Designing a nanobody against Hahella antitermination protein Q

The target is phage antitermination protein Q from Hahella, with the sequence: MTDSILLDVTRDWLVRYGRWVRAGGVLPRFERVETCLDDYDGSELLTDDQALIVDKALALLSRVQPFEGKAIKWAYIDRREIRVIARDLGRSYGAARELLRMGECIMSGLLQPHLPTHLLVDRVRNGR

The starting nanobody is: EVQLVESGGGLVQAGGSLRLSCVASGINVRTNLIAWYRQPPGNERDWVATIYRRHILYADSVKGRFTVSRDNAKNTLYLQMNSLEPEDTATYYCWDFYSNIWGQGTLVTVSS

Predicted complex (target, then binder):
Amino acid sequence: MTDSILLDVTRDWLVRYGRWVRAGGVLPRFERVETCLDDYDGSELLTDDQALIVDKALALLSRVQPFEGKAIKWAYIDRREIRVIARDLGRSYGAARELLRMGECIMSGLLQPHLPTHLLVDRVRNGR
Amino acid sequence: EVQLVESGGGLVQAGGSLRLSCVASGINVRTNLIAWYRQPPGNERDWVATIYRRHILYADSVKGRFTVSRDNAKNTLYLQMNSLEPEDTATYYCWDFYSNIWGQGTLVTVSS
Repeated sequence: MTDSILLDVTRDWLVRYGRWVRAGGVLPRFERVETCLDDYDGSELLTDDQALIVDKALALLSRVQPFEGKAIKWAYIDRREIRVIARDLGRSYGAARELLRMGECIMSGLLQPHLPTHLLVDRVRNGR
Repeated sequence: EVQLVESGGGLVQAGGSLRLSCVASGINVRTNLIAWYRQPPGNERDWVATIYRRHILYADSVKGRFTVSRDNAKNTLYLQMNSLEPEDTATYYCWDFYSNIWGQGTLVTVSS
């Protein structure tokens, strides 16, 4: 099943944000030894302004929905697999997946004002 | 350094076709969200089309007439414009969302 463009962009921002956090925040000081890249990302980073937008949104999520916020942080900053997140939360795999998915949906809503408005169109034109 | 360079603009008669190119460097067109915009003379910049991975979106005013494609090996986007109308006259830009870099634009003039 294909996710919406808004959700795919949100996940991409979260991946890039996690990379920004692991590199020490404001600017990368060191090249990382590990070269593990996600399926969505070839090598790009968020700007510092974009990363701070995500940081503020994630702080809000964490304050009002602590389990969803924790799931997002563990998945995208720590790069824990869902099975590990489930164990660490004391929840089933399905419950952990649901928390993560809900966190991603809430993040997409919080980030939406900072994304191009044309991404709110719910239909994707398939040029094939 | 991120750079976007548009080309292919020119003068074309109404009903004609034109293909624009956007050559990118410093970013990857395969993974970045890149859009075509246009600025008609004396007006604000309007969104035309976006390509992001498998997603392709078009403004209502160009649906069915314009097609976005990309060549990942050349790190290049294309905008195929068919059935051109005088209202399509504008400077056309490509834009990368993540870097917030614009190209310098290429002028398209559609004559009656």

The site is largely helical. It combines the target's I5, D8, V9, D12, W13 and R16 with a stretch around L46 and Q50 and a patch running from L115 to L119. Numbering is sequential along each chain and follows no antibody scheme.

All structures and shifts in binding here are predictions, with nothing measured. Each trial makes one change to the reference, the best design so far, and is judged against it.

Q: What does Y98Q, in CDR3, do to the starting design?

A: The variant is expected to be a much weaker binder and is dropped. Tyrosine lies against the target's W13, R16 and L46, hydrogen-bonds to D12 and bonds to Q50 through its backbone. With glutamine, no reliable binding arrangement emerges, perhaps because a slim amide cannot replace the ring's broad surface.

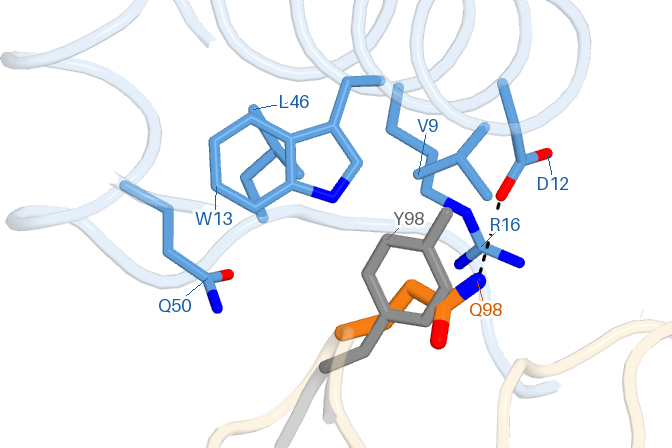
Y98Q is shown with the old side chain gray, the new one orange and target residues, including D12, W13 and R16, blue. In every panel, a dashed line is a polar contact in that particular model; the discussion ignores those that don't recur across predictions.

Q: How does T50Q, in CDR2, fare?

A: A much weaker binder is expected, so threonine stays. It hydrogen-bonds to the target's H118, whereas the glutamine variant cannot be placed with confidence. Glutamine can also form hydrogen bonds, but may be too long for this spot.

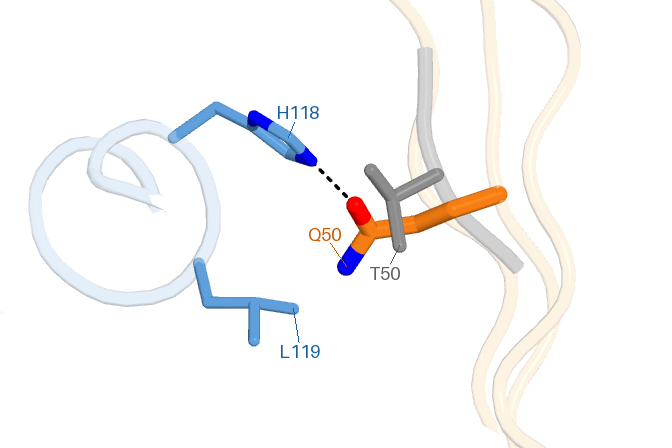
T50Q is shown beside target residues H118 and L119.

Q: What follows from R53Y, also in CDR2?

A: This design is expected to be a weaker binder and is set aside. Arginine only grazes the target's D12, while tyrosine finds no lasting partner, and the binder's L33 loses contact with target L119. A positive charge may be useful near this acidic part of the helix.

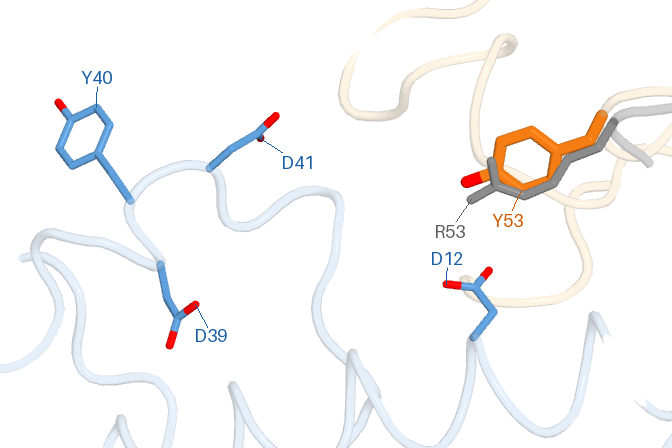
R53Y appears with target residues D12, D39, Y40 and D41.

Q: What is the effect of F97H, in CDR3?

A: It is expected to give a stronger binder, which becomes the reference. Histidine keeps phenylalanine's packing against the target's W13, L115 and P116 and adds a hydrogen bond to W13, although the backbone bond to Q50 goes. Elsewhere, binder L33 reaches target V9, and binder Y52 loses its hydrogen bond to target D12. The gain plausibly comes from a ring that both fills the space and offers polar atoms.

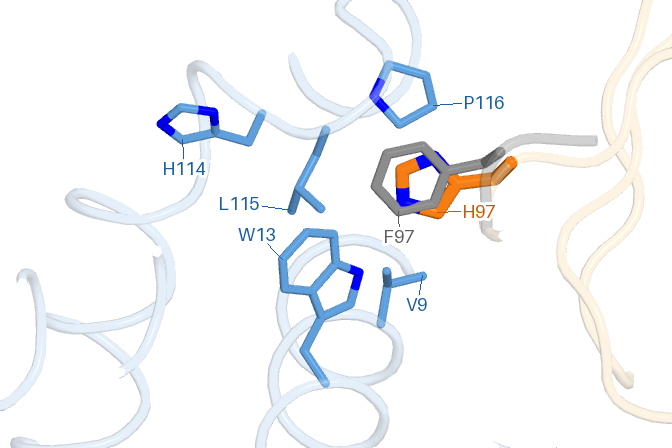
F97H is drawn among target residues W13, L115 and P116.

Q: What happens with H97S at the same position?

A: The expectation is a much weaker binder, so histidine remains. Serine merely brushes the target's Q50, giving up the contacts with W13, L115 and P116, and binder Y98 parts from target L46. Polarity without the ring's bulk appears insufficient.

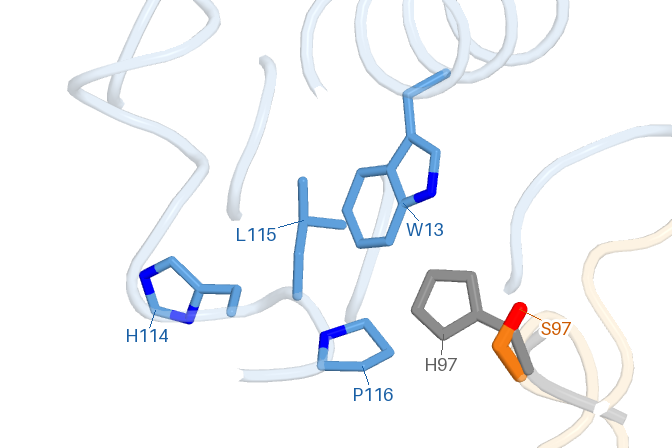
H97S is shown with target residues W13, H114, L115 and P116.

Q: How does N32T, in CDR1, compare with the reference?

A: The variant is expected to be a stronger binder and is carried forward. Asparagine hydrogen-bonds to the target's R16, which threonine only skims, so the contacts do not explain the gain. The compact, branched side chain might suit the loop's shape.

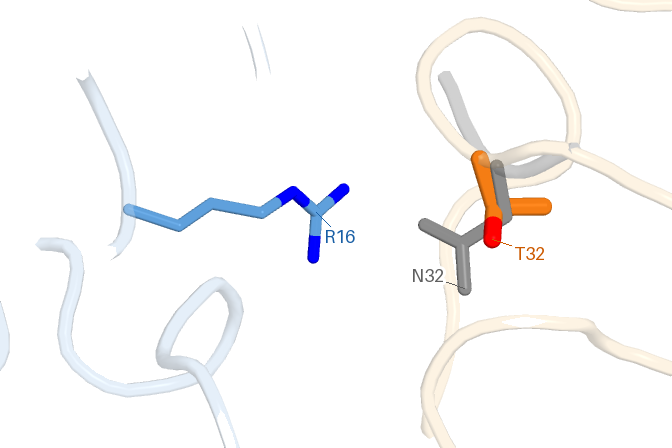
N32T appears next to the target's R16.

Q: What does Y98S do in CDR3?

A: Serine is expected to make a much weaker binder and is not adopted. Tyrosine spans the target's D12, W13, R16, L46 and Q50, but the variant has no dependable placement. A hydroxyl on so short a side chain probably supplies neither the reach nor the packing.

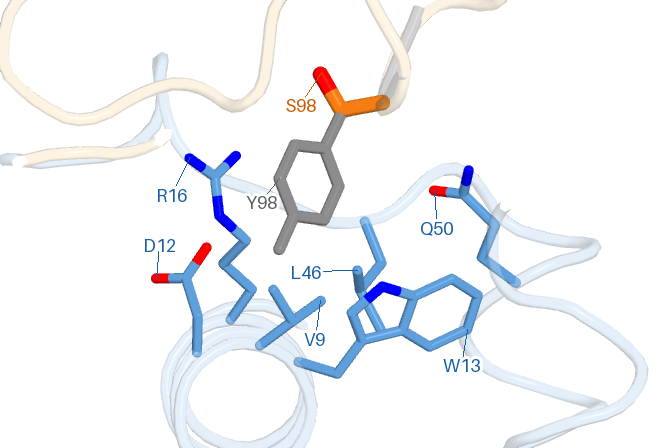
Y98S is overlaid on the reference pose, with target residues including D12, W13 and L46.

Q: What comes of T32L, in CDR1?

A: A much weaker binder is expected, and threonine is retained. Its light touch on the target's R16 gives way to an uncertain complex. Since asparagine and threonine are both accommodated, the position may need a small polar residue.

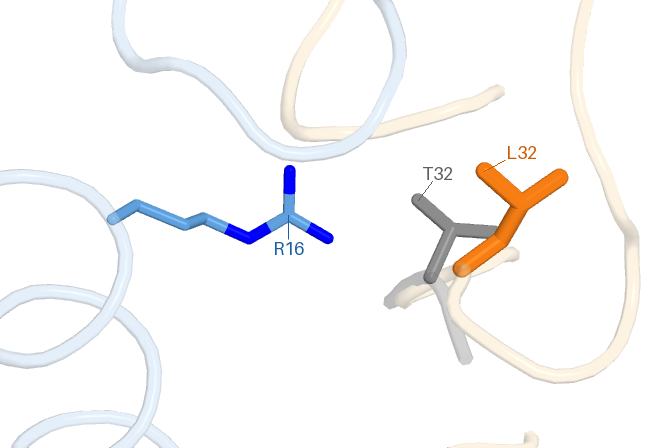
T32L is drawn beside the target's R16.

Q: How does H55Y, in CDR2, turn out?

A: The result is expected to be a weaker binder, so histidine stays. Both rings rest on the target's I5 and D8 and hydrogen-bond to D8, and tyrosine also reaches S4. These contacts leave the decline unexplained, and show that touching more residues need not help.

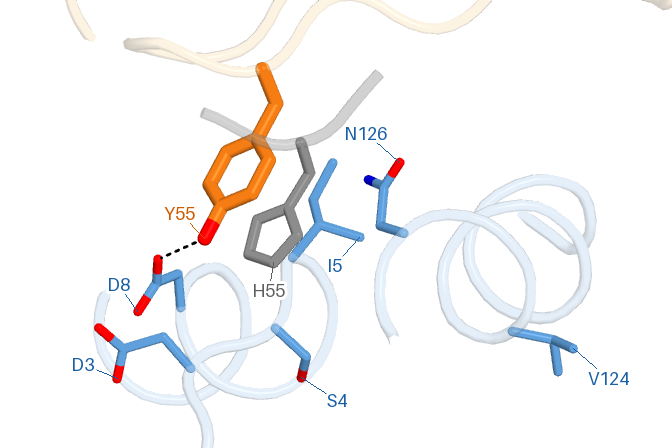
H55Y is shown with target residues including S4, I5 and D8.

Q: What does T50D do in CDR2?

A: This variant is expected to be a much weaker binder and is discarded. Threonine both nestles against the target's H118 and hydrogen-bonds to it, while aspartate leaves the nanobody's position unresolved. Burying a charge may be costly, but neutral glutamine also fares badly, suggesting that threonine's shape matters.

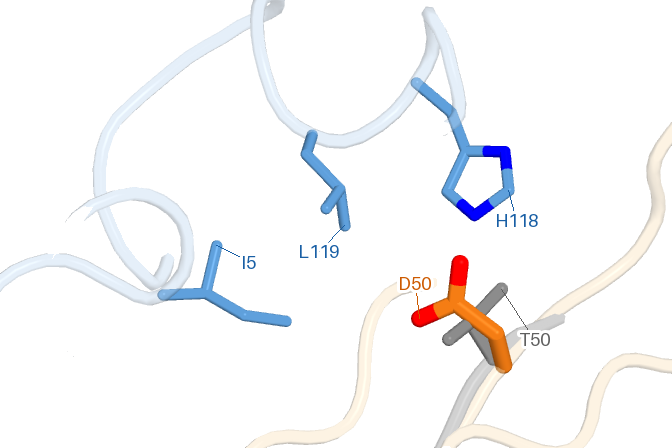
T50D is overlaid on the reference pose near target residues I5, H118 and L119.

Q: What is the outcome of Y98R, in CDR3?

A: Arginine is expected to yield a much weaker binder, leaving the reference unchanged. It could in principle pair with the target's D12, yet no convincing complex forms. Charge seems a poor substitute for tyrosine's packing against W13, R16 and L46, and the target's R16 may repel it.

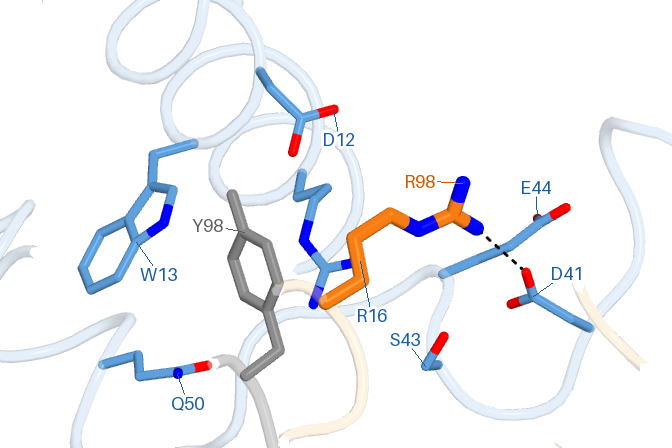
Y98R appears with target residues including D12, W13, R16 and E44.

Q: How does Y98K fare at that position?

A: It too is expected to be a much weaker binder, and tyrosine is kept. In place of the ring's contacts around the target's D12 and W13, there is no trustworthy arrangement. Flexible, positively charged lysine probably shares arginine's difficulty.

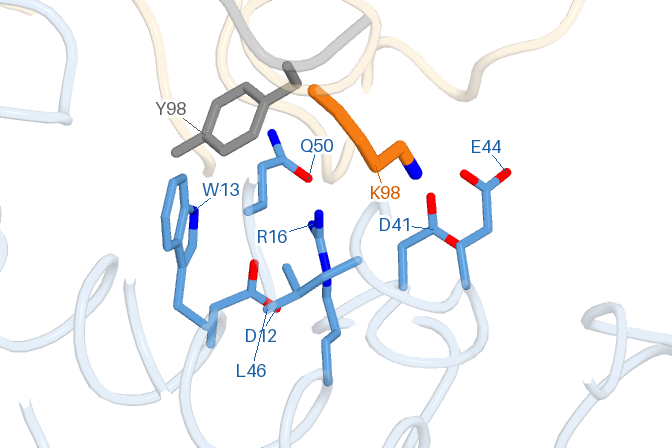
Y98K is drawn with target residues including D12, W13, R16 and L46.

Q: What does H97K do, one residue earlier?

A: A much weaker binder is expected, so the change is dropped. Histidine hydrogen-bonds to the target's W13 and sits against L115 and P116, whereas the lysine variant finds no clear placement. Together with serine, this points to a need for a flat ring.

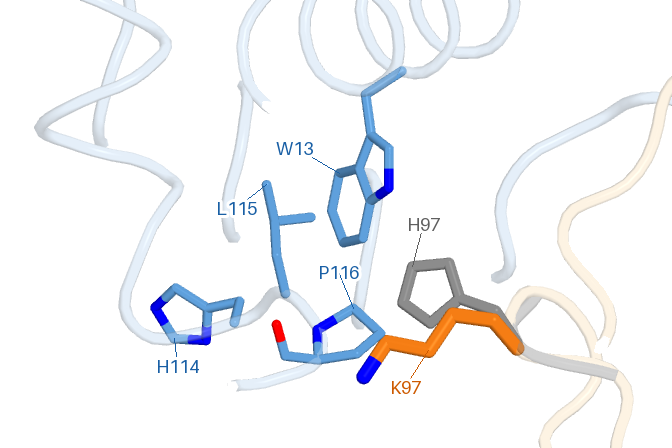
H97K is overlaid on the reference pose beside target residues W13, L115 and P116.

Q: What is the effect of L33I, in CDR1?

A: The variant is expected to be a much weaker binder, and leucine remains. Leucine bridges the target's V9 and L119, but isoleucine reaches only V9. The nanobody shifts, so that its Y52 and L57 lose target I5 and its H55 stops packing against target D8. Branching closer to the backbone apparently disturbs the fit well beyond this residue.

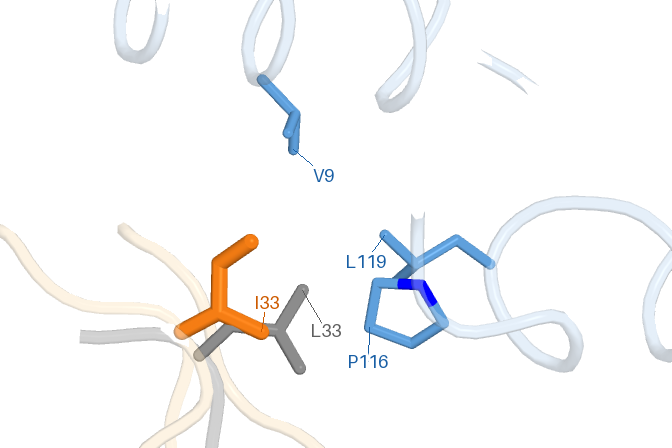
L33I is shown among target residues V9, P116 and L119.

Q: What happens with Y98A, in CDR3?

A: Alanine is expected to give a much weaker binder and is not kept. It removes the ring that meets the target's W13, R16 and L46 and the hydroxyl suited to D12, and the complex becomes uncertain. Backbone bonding to target Q50, possible for any of these replacements, seems unable to anchor the loop alone.

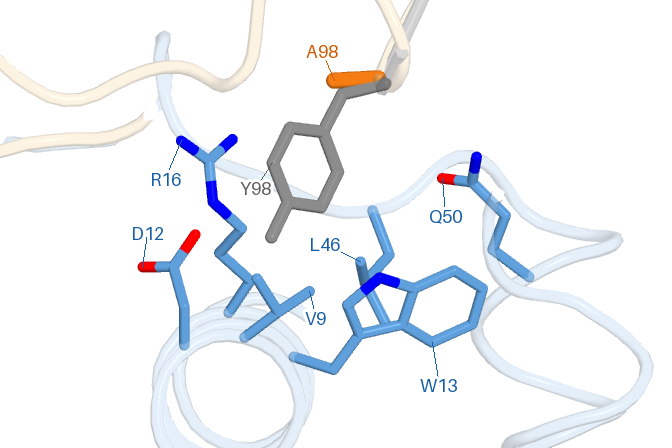
Y98A is overlaid on the reference pose, with target residues including W13, R16 and Q50.

Q: How does T31E, in CDR1, compare?

A: It is expected to be a weaker binder, so the reference stands. Threonine has only glancing contact with the target's D12 and R16. Glutamate bonds to R16 through its backbone and binder R53 gains a salt bridge to target D12, but binder L57 loses target L119. The lost hydrophobic contact may outweigh the polar gains.

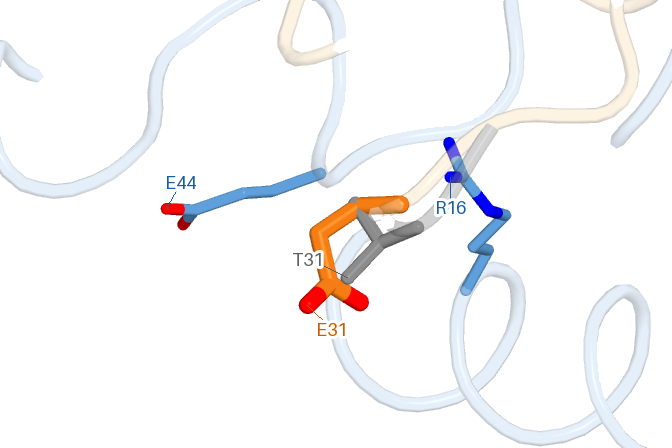
T31E appears with target residues R16 and E44.

Q: What follows from Y52F, in CDR2?

A: A stronger binder is expected, and it becomes the reference. Both rings cover the target's I5, D8, V9 and D12. Binder R53 gains a salt bridge to D12, while binder H55 loses its packing against D8. Tyrosine's bond to D12 is already absent in the previous reference, so removing the hydroxyl may avoid burying an unpaired polar group and give arginine room.

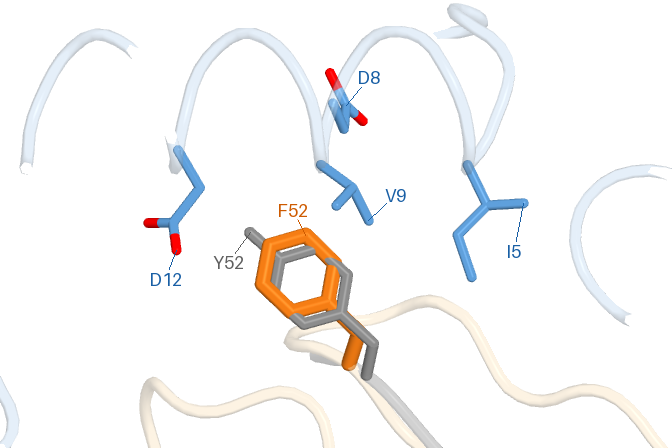
Y52F is drawn against target residues I5, D8, V9 and D12.

Q: What does N28Y, in CDR1, do?

A: The variant is expected to be about as strong a binder as the reference, and asparagine stays. Asparagine brushes the target's S43 and E44, and tyrosine adds equally faint contact with Y40 and D41. The position probably lies too near the rim for the ring to matter.

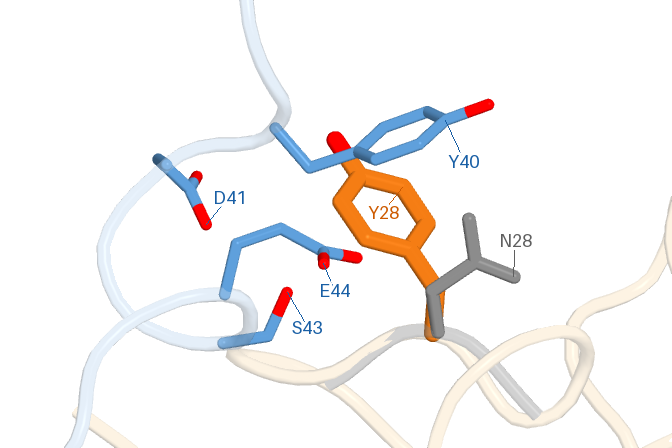
N28Y is shown near target residues Y40, D41, S43 and E44.

The best design overall is N32T+Y52F+F97H, which has a confidently modelled interface and is expected to be a much stronger binder than the start. Its sequence is: EVQLVESGGGLVQAGGSLRLSCVASGINVRTTLIAWYRQPPGNERDWVATIFRRHILYADSVKGRFTVSRDNAKNTLYLQMNSLEPEDTATYYCWDHYSNIWGQGTLVTVSS

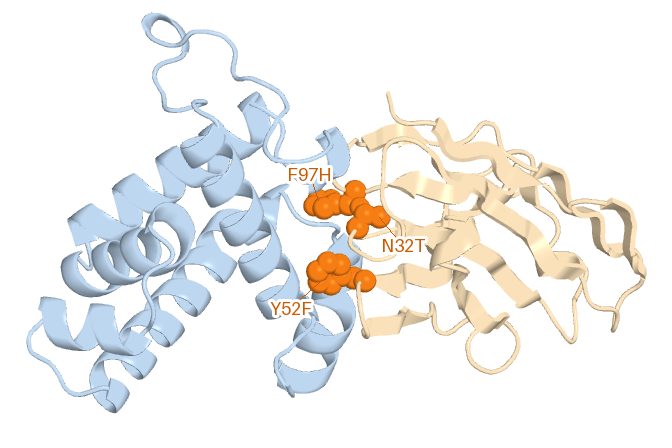
The whole final complex has the target in pale blue, the binder in pale orange and the side chains of N32T+Y52F+F97H as orange spheres.

Against this target, the predictions favor three well-fitted binder rings. Y98 covers the target's W13, R16 and L46 and bonds to D12, H97 combines packing near target P116 with a bond to W13, and F52 lies along the target helix from I5 to D12. Around them, the binder does best with leucine at 33 spanning target V9 and L119, threonine at 50 joining framework W47 on target H118, arginine at 53 pairing with target D12, histidine at 55 bonding to target D8, and a compact threonine at 32. Binder L57, W95 and D60 also meet target I5, P116 and R125 respectively, though no trial changes them.

The predictions disfavor small or flexible nonaromatic residues at binder positions 97 and 98, longer or charged ones at 50, glutamate at 31, leucine at 32, isoleucine at 33 and tyrosine at 53 or 55. They reward keeping each side chain close to its original size while adjusting its polar atoms.